Reading a nanobody interface with an SCP2 domain

The target is an SCP2 domain-containing protein from Myxococcota, possibly just one domain of it, with this sequence: MAETREFFEKYMPEKLVEKPNLVNEVKAVFRFDVTGAGIWVIDLKTPPGAVSEVVGDPPPADCVITVGKADWETVLDKPSYAMQLFMTGKLKASNIGLAMALQKILG

The starting binder is a nanobody (VHH) of 114 residues: QVQLVESGGGLVQAGGSLRLSCAASGSIANALFIGWYRQAPGKQRELVAAIVGEDDTHYADSVKGRFTLSRDNAKNTVYLQMNSLKPEDTAVYYCNVYYKGEYWGQGTQVTVSS

Folding the sequences together gives this model.
């Protein structure tokens, strides 16, 4: 299921229910600027966590990830590609260590 | 709660080697991310080498084949072996660890003379 909207609107909300301790493990806000699809915020700092689509001006976050829709859907299918995309400039992250920590937690 | 202290920097001639150490005050065995960054004067900090999870190791193209990242979990220490050093490698090197929070060392200066 490598679809951008399904990840933010179905997978992540279900993950928050499945893993209620996720906020305590991460304690950060992530913003995903997915070029060609939209902007989403995953709040893993304020219990119980939340995922929302941004309307209007993007809010600040502890980690801002910028990536094209096609590349993002590749990461959703094969998460191990995220670091390769970062190293080649196709994925930008304001805090790559925090982004990779999230990827490992989500599995 | 984890403190990171880098050591092993210094002045070295081009072609030489240095081994940087990053000693952690607590366990790093379960770290989700371990990284070495560097920042040269007037430049943005850049990721040089990283371990994601247990053993997924990555290097910047500019250092591949010359630098080796490793860790010793028994000593809670991360190492960066730097061989075939070039003047372009001159920078302050920082250790970074993510495990229940983000931790940074103070940095260690590496200067490579021609």
């Amino acid at each position: 299921m490598a679809e951008t909207r399904e990840f933010f609107e179905k997978y992540m909300p279900e993950k928050l229910v499945e893993k209620p301790n996720l906020v305590n493990e991460v304690k950060a806000v992530f913003r995903f600027d997915v070029t060609g699809a939209g902007i989403w915020v995953i709040d893993l700092k304020t219990p119980p966590g939340a995922v929302s689509e941004v309307v209007g001006d993007p809010p600040p976050a502890d980690c801002v990830i910028t990536v094209g829709k096609a590349d993002w859907e590749t990461v959703l299918d094969k998460p191990s590609y995220a670091m390769q995309l970062f190293m080649t400039g196709k994925l930008k992250a304001s805090n790559i260590g925090l982004a990779m920590a999230l990827q490992k937690i989500l599995g | 709660q984890v403190q990171l202290v880098e050591s092993g920097g210094g002045l070295v001639q081009a072609g030489g080697s240095l081994r940087l150490s990053c000693a952690a005050s607590g366990s790093i065995a379960n770290a989700l991310f371990i990284g070495w960054y560097r920042q040269a004067p007037g430049k943005q900090r850049e990721l040089v080498a990283a371990i994601v999870g247990e053993d997924d190791t990555h290097y910047a193209d500019s250092v591949k084949g010359r630098f080796t990242l490793s860790r010793d979990n028994a000593k809670n220490t991360v190492y960066l072996q730097m061989n075939s050093l070039k003047p372009e490698d001159t920078a302050v090197y920082y250790c970074n660890v993510y495990y229940k929070g983000e931790y940074w060392g103070q940095g260690t200066q590496v200067t490579v003379s021609s």

The site is mostly helical and largely nonpolar. In the starting model, binder L32 in CDR1 rests on target A101 and I105, and its neighbour F33 lies against target G97 and M100. From CDR2, V52 meets target M83, M100 and K104, and H58 also leans on M83. Framework residue L47 covers target F86 and M87. In CDR3, Y98 sits on target L98 and A101 and hydrogen bonds to the backbone of target V26, while E102 hydrogen bonds to target N95, in a loop.

Residues are numbered sequentially along each chain, without an antibody numbering scheme. Each step makes one substitution in the working design, the best binder so far, and is compared with it. Every structure here is computed, and every gain, loss or unchanged result is likewise an estimate rather than a measurement.

Q: What happens when G53A adds a methyl group to the binder's CDR2?

A: Computed binding goes down sharply. The glycine only grazes target K104, and with alanine the nanobody has no reliable placement on the target. Glycine allows backbone shapes that other residues resist, but the contacts do not reveal why this small addition costs so much.

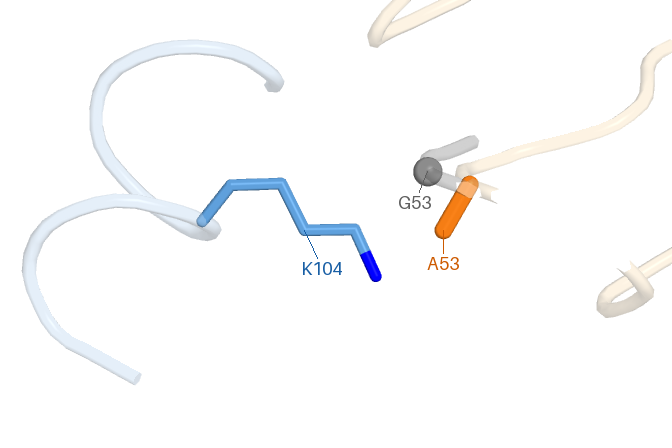
G53A beside target K104, with the old side chain in gray, the new one in orange and the target's residues in blue. Dashes in these pictures mark polar contacts in a single prediction; the description keeps to bonds found in a majority of the models.

Q: How does threonine fare at the same position, in G53T?

A: It brings a large predicted loss. Threonine has a hydroxyl that could in principle accept a hydrogen bond from target K104, but no dependable complex emerges to show one. The working design keeps G53.

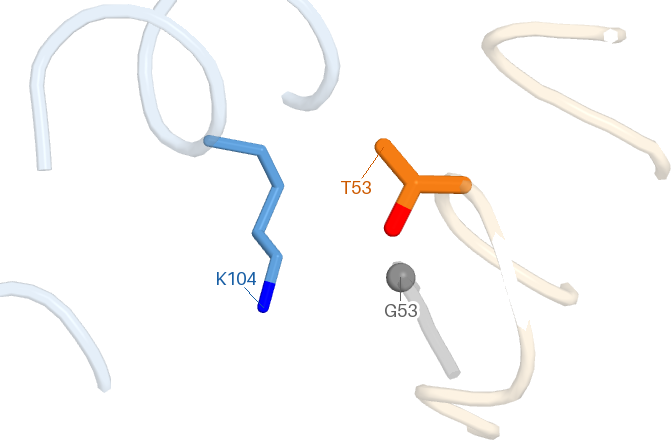
G53T, shown with target K104.

Q: What does L32K, which puts a positive charge in CDR1, do?

A: Computed binding falls a long way. Leucine lies on the nonpolar target residues A101 and I105, whereas the lysine variant cannot be placed with confidence. A charged amine probably pays too high a price for leaving water to sit there.

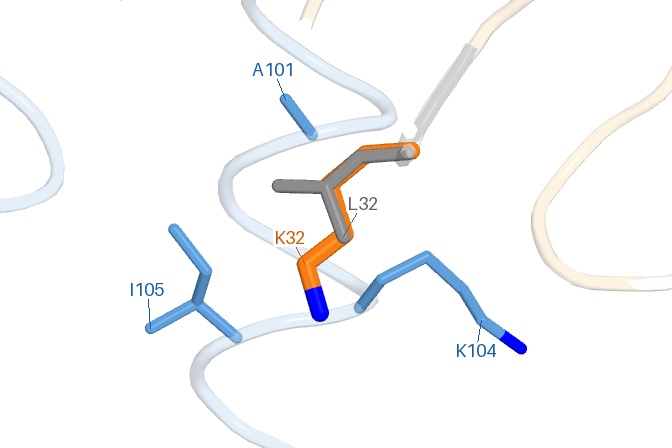
L32K, with the variant laid onto the earlier design's pose, near target A101, K104 and I105.

Q: And the opposite charge, L32D?

A: This too is a large predicted loss, with no trustworthy binding geometry. Aspartate is short and strongly hydrated, a poor stand-in for leucine against target A101 and I105. Since both charges fail, the likely problem is the loss of nonpolar contact, and L32 stays.

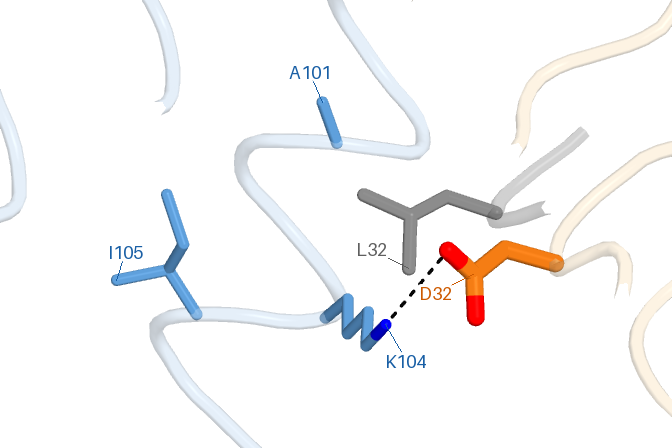
L32D among target A101, K104 and I105.

Q: F33Y adds a hydroxyl to the neighbouring ring in CDR1. What follows?

A: A steep drop in computed binding follows. Phenylalanine fits against target G97 and M100, while the tyrosine variant finds no convincing position. A target glycine lets a ring come very close to the helix, so there may be neither room nor a polar partner for the hydroxyl.

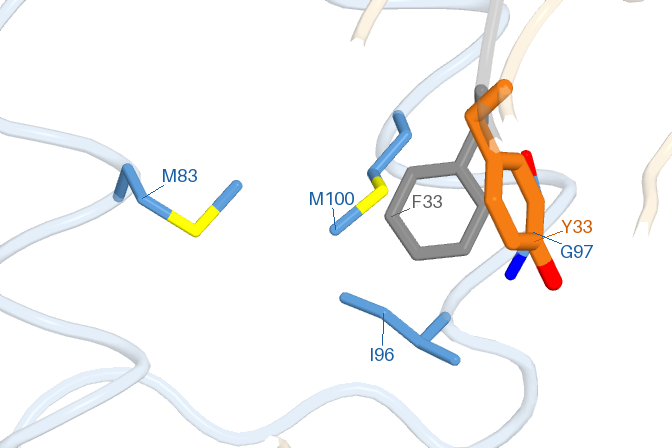
F33Y with target M83, I96, G97 and M100.

Q: What is the effect of E102Q, which turns an acid in CDR3 into an amide?

A: The predicted loss is large. Glutamate hydrogen bonds to target N95, and although glutamine can also form such bonds, the modelled complex becomes unreliable. The two side chains are similar in size, which suggests that the charge matters.

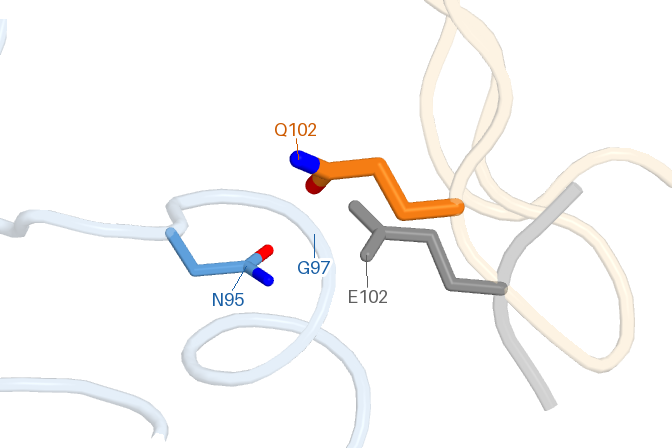
E102Q near target N95 and G97.

Q: How does the binder respond to an aromatic ring in place of leucine, L32Y?

A: Computed binding goes up. Tyrosine keeps leucine's contacts with target A101 and I105, extends to target K104 and hydrogen bonds to target E25. The ring plausibly preserves the nonpolar cover that lysine and aspartate cannot supply, while reaching farther and carrying its polar group at the tip. L32Y joins the working design.

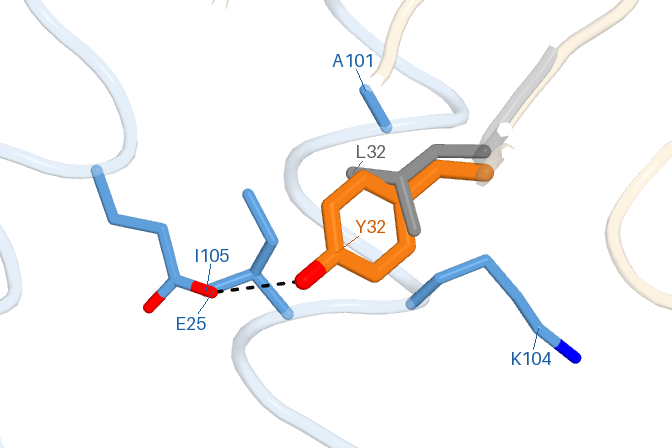
L32Y with target E25, A101, K104 and I105.

Q: With Y32 in place, what comes of removing a hydroxyl from CDR2 through Y59F?

A: Computed binding stays about level. Either ring only brushes target M87, so the hydroxyl appears to contribute little at this edge of the interface. The working design retains Y59.

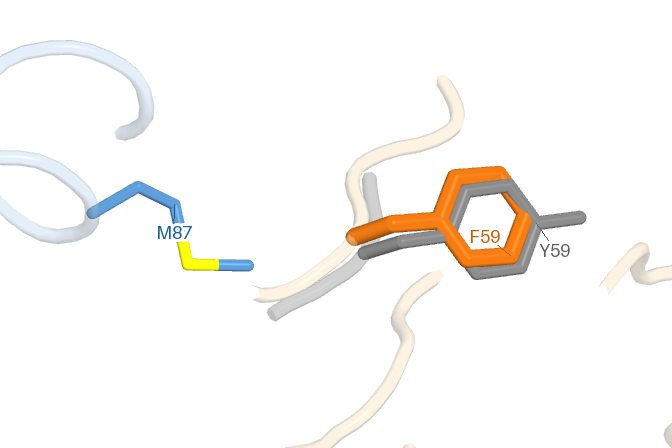
Y59F next to target M87.

Q: What about an acidic residue in CDR2, G53D?

A: The result is a predicted loss. Where glycine hardly reaches target K104, aspartate presses against it and forms a salt bridge, but binder V52 loses its own contact with that lysine. The charge pair may not repay the cost of stripping water from aspartate and adjusting the loop. An attractive new contact does not guarantee a better design, and the substitution is dropped.

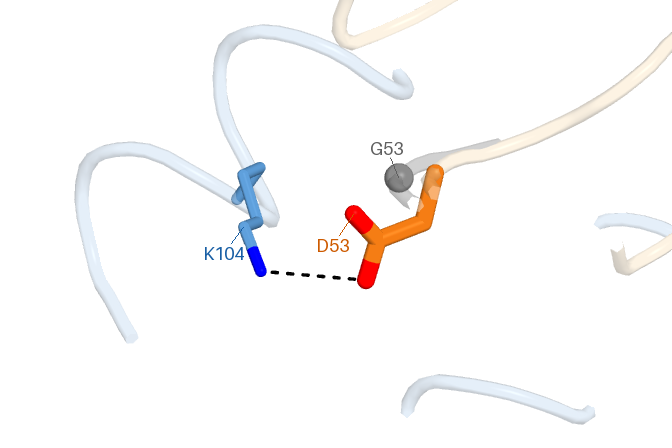
G53D alongside target K104.

Q: Where does E102H, placing histidine in CDR3, leave the design?

A: Computed binding ends up far lower, and the binder's placement is uncertain. In the working design, E102 now makes only glancing contact with target N95, so direct contacts do not explain the size of the loss. Histidine, like glutamine, lacks the negative charge.

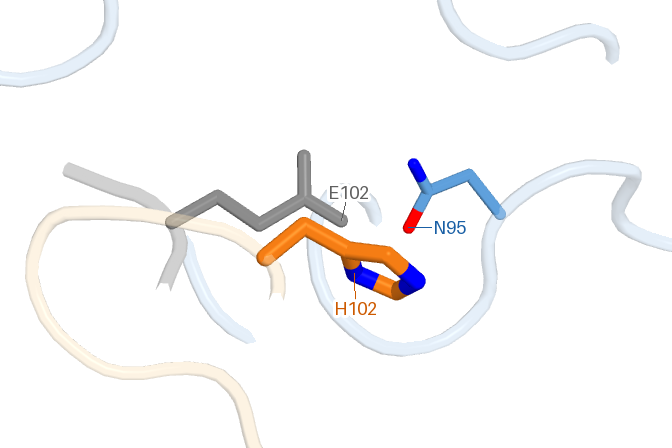
E102H, shown with target N95.

Q: Next door in CDR3, what does G101S do?

A: Predicted binding is essentially unchanged. Neither glycine nor serine has a lasting contact with the target. Elsewhere, binder F33 picks up contacts with target M83 and I96, but these come with no clear benefit, and G101 is kept.

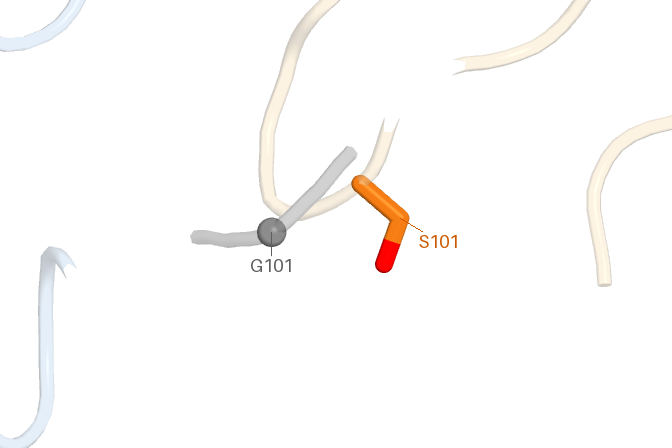
G101S, with no target residue close enough to be drawn.

Q: Y98L trades an aromatic side chain in CDR3 for an aliphatic one. How does it fare?

A: Computed binding drops heavily. Binder Y98 lies across target L98 and A101 in the working design, and the leucine variant yields no credible complex. Being hydrophobic is apparently not enough here, and the reach or flat face of tyrosine may be needed.

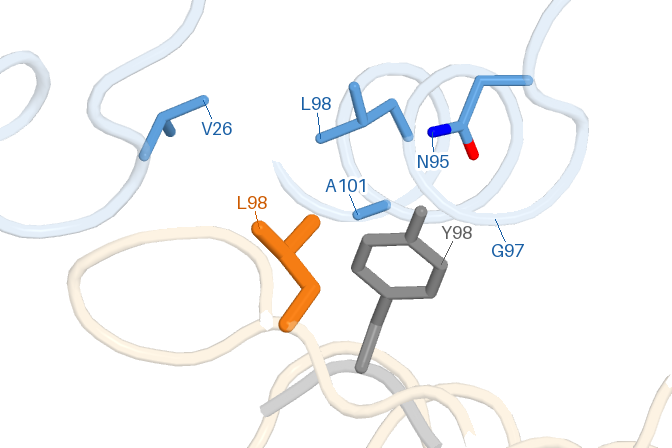
Binder Y98L with target V26, N95, G97, L98 and A101.

Q: Back in CDR1, what happens with Y32V?

A: There is a large predicted loss. Tyrosine spans target A101, K104 and I105 and bonds to target E25, whereas valine leaves the binder without a settled position. Valine is nonpolar like the original leucine, but it is probably too short to cover this patch.

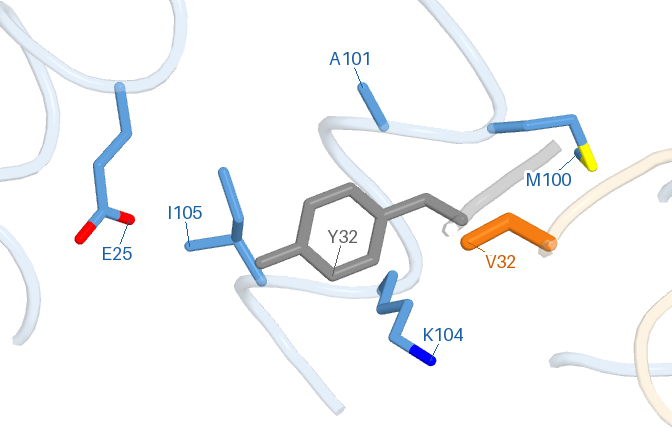
Y32V amid target E25, M100, A101, K104 and I105.

Q: And with an amide at that position, Y32N?

A: Again computed binding goes far down, and no reliable arrangement is found. Asparagine can hydrogen bond, but it has neither tyrosine's reach toward target E25 nor its broad surface for target A101 and I105. Taken together, the variants here point to a need for uncharged, mostly nonpolar bulk, and Y32 remains.

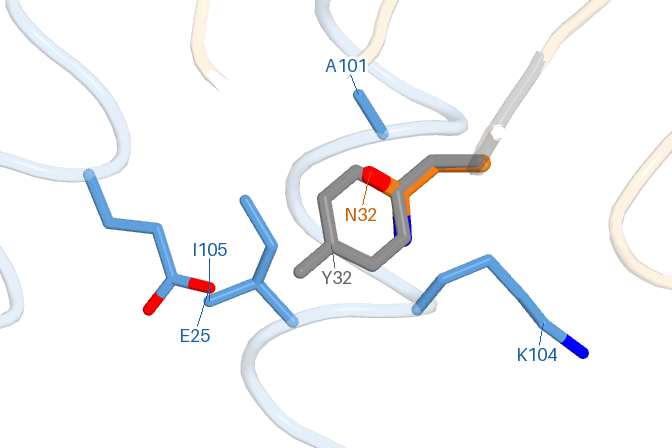
Y32N, with the variant overlaid on the earlier design's pose, near target E25, A101, K104 and I105.

Q: What does exchanging one ring for another in CDR3, Y98H, bring?

A: It brings a severe predicted loss. Tyrosine's contacts with target L98 and A101 give way to a poorly defined complex. Histidine is flat but smaller and more polar, so this step and Y98L together suggest that the position needs both size and a largely nonpolar ring.

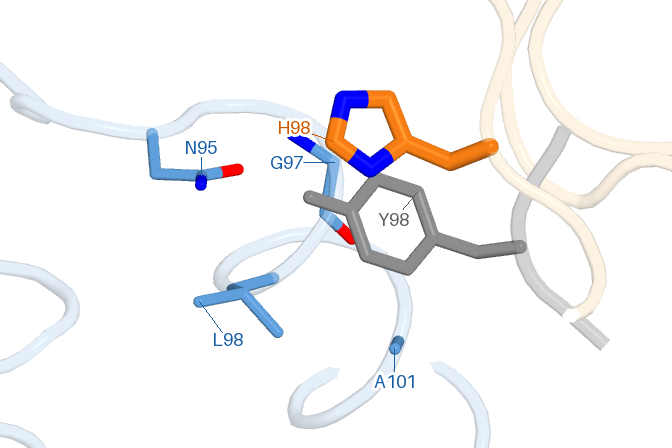
Binder Y98H with target N95, G97, L98 and A101.

Q: How does a nonpolar replacement for the CDR3 glutamate, E102L, turn out?

A: Computed binding is much reduced, with no dependable placement. Amide, imidazole and hydrocarbon side chains all fail here, although the working design's glutamate only skims target N95. Its charge may support the loop's shape or a longer-range attraction, but the contacts leave this unresolved. E102 stays.

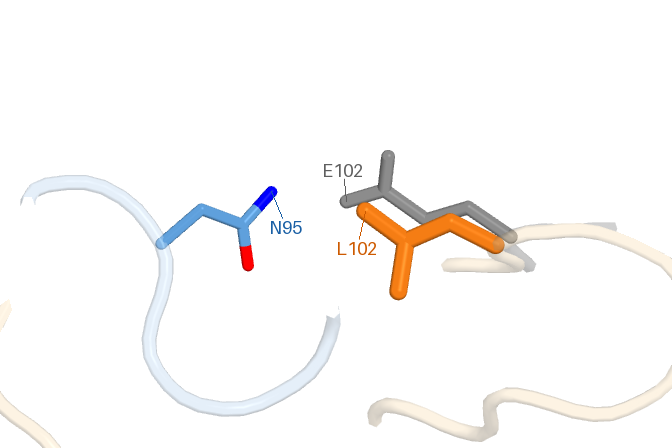
E102L, with the variant superimposed on the earlier design's pose, beside target N95.

Q: What is the result of F33V in CDR1?

A: A large loss is predicted. The phenylalanine ring covers target G97 and M100, and with valine the binder is no longer convincingly seated. Since tyrosine also fails, on the starting design, this spot seems to suit a ring of phenylalanine's size with no polar tip.

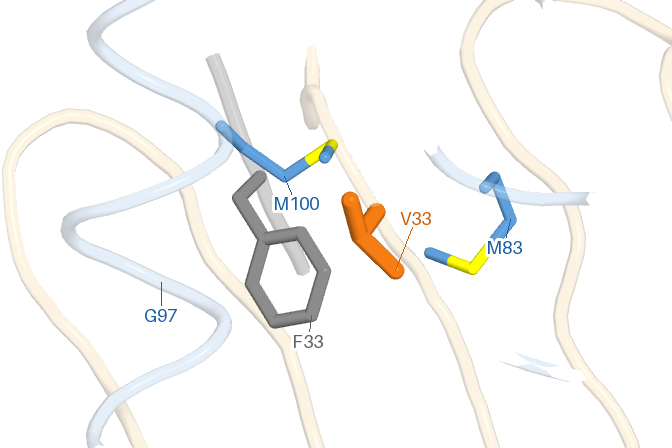
F33V near target M83, G97 and M100.

Q: What happens when V52P puts proline into CDR2?

A: Computed binding goes down a great deal. Proline keeps valine's contacts with target M83 and M100 but loses the one with target K104. That alone may not account for so large a drop. Proline also removes a backbone NH and restricts the chain, which could distort the start of the loop.

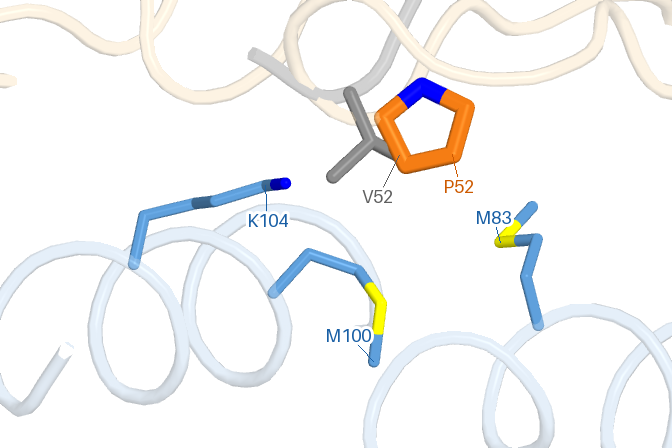
V52P with target M83, M100 and K104.

Q: What happens when G53P puts proline one position along?

A: This is a predicted gain. Proline rests against target K104, which glycine only grazes, and binder E54 gains a salt bridge with the same lysine. Binder F33 gains target M83 and I96 while giving up M100, and binder V52 lets go of K104.

Proline's ring may hold the loop in a shape that presents E54 to the lysine, a restraint that alanine, threonine and aspartate cannot impose. The comparison is imperfect, because the alanine and threonine variants carry L32 rather than Y32. The new F33 contacts are unlikely to be the whole reason, since they also appear in the neutral G101S step. G53P is carried forward.

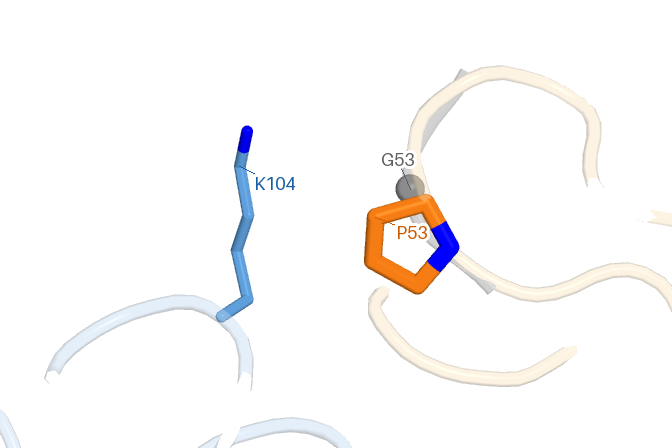
G53P beside target K104.

The best design overall combines L32Y and G53P: QVQLVESGGGLVQAGGSLRLSCAASGSIANAYFIGWYRQAPGKQRELVAAIVPEDDTHYADSVKGRFTLSRDNAKNTVYLQMNSLKPEDTAVYYCNVYYKGEYWGQGTQVTVSS

Its computed binding is far above that of the starting nanobody, and its interface is predicted with moderate confidence.

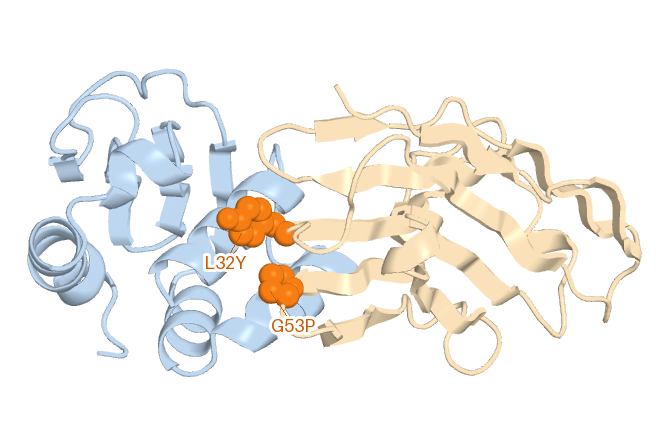
The whole final complex, with the target in pale blue, the binder in pale orange and the side chains changed by L32Y and G53P as orange spheres.

For this target, the predictions favor aromatic side chains laid over the helical surface from I96 to I105. Binder position 32 does best with tyrosine, covering target A101, K104 and I105. Its hydrogen bond to target E25 is not among the final contacts, so the ring's coverage is the more consistent feature. Binder position 33 favors phenylalanine, against target M83, I96 and G97, and position 98 favors tyrosine, against target G97, L98 and A101.

In CDR2, the predictions favor valine at 52 on target M83 and M100, followed by proline at 53 against target K104, with E54 supplying the opposite charge to that lysine. Binder L47 on target F86 and M87, and binder H58 on target M83, complete the interface, though no step tests L47, E54 or H58 directly. Glutamate is worth keeping at binder position 102 despite its scant contact, while the modest changes at 59 and 101 make little predicted difference.

The computed results argue against charged or small side chains at binder position 32, shrinking the side chains at 33 or 98, adding a hydroxyl at 33, placing proline at 52 and removing the charge at 102. At position 53 they disfavor alanine, threonine and aspartate, even though aspartate pairs directly with target K104.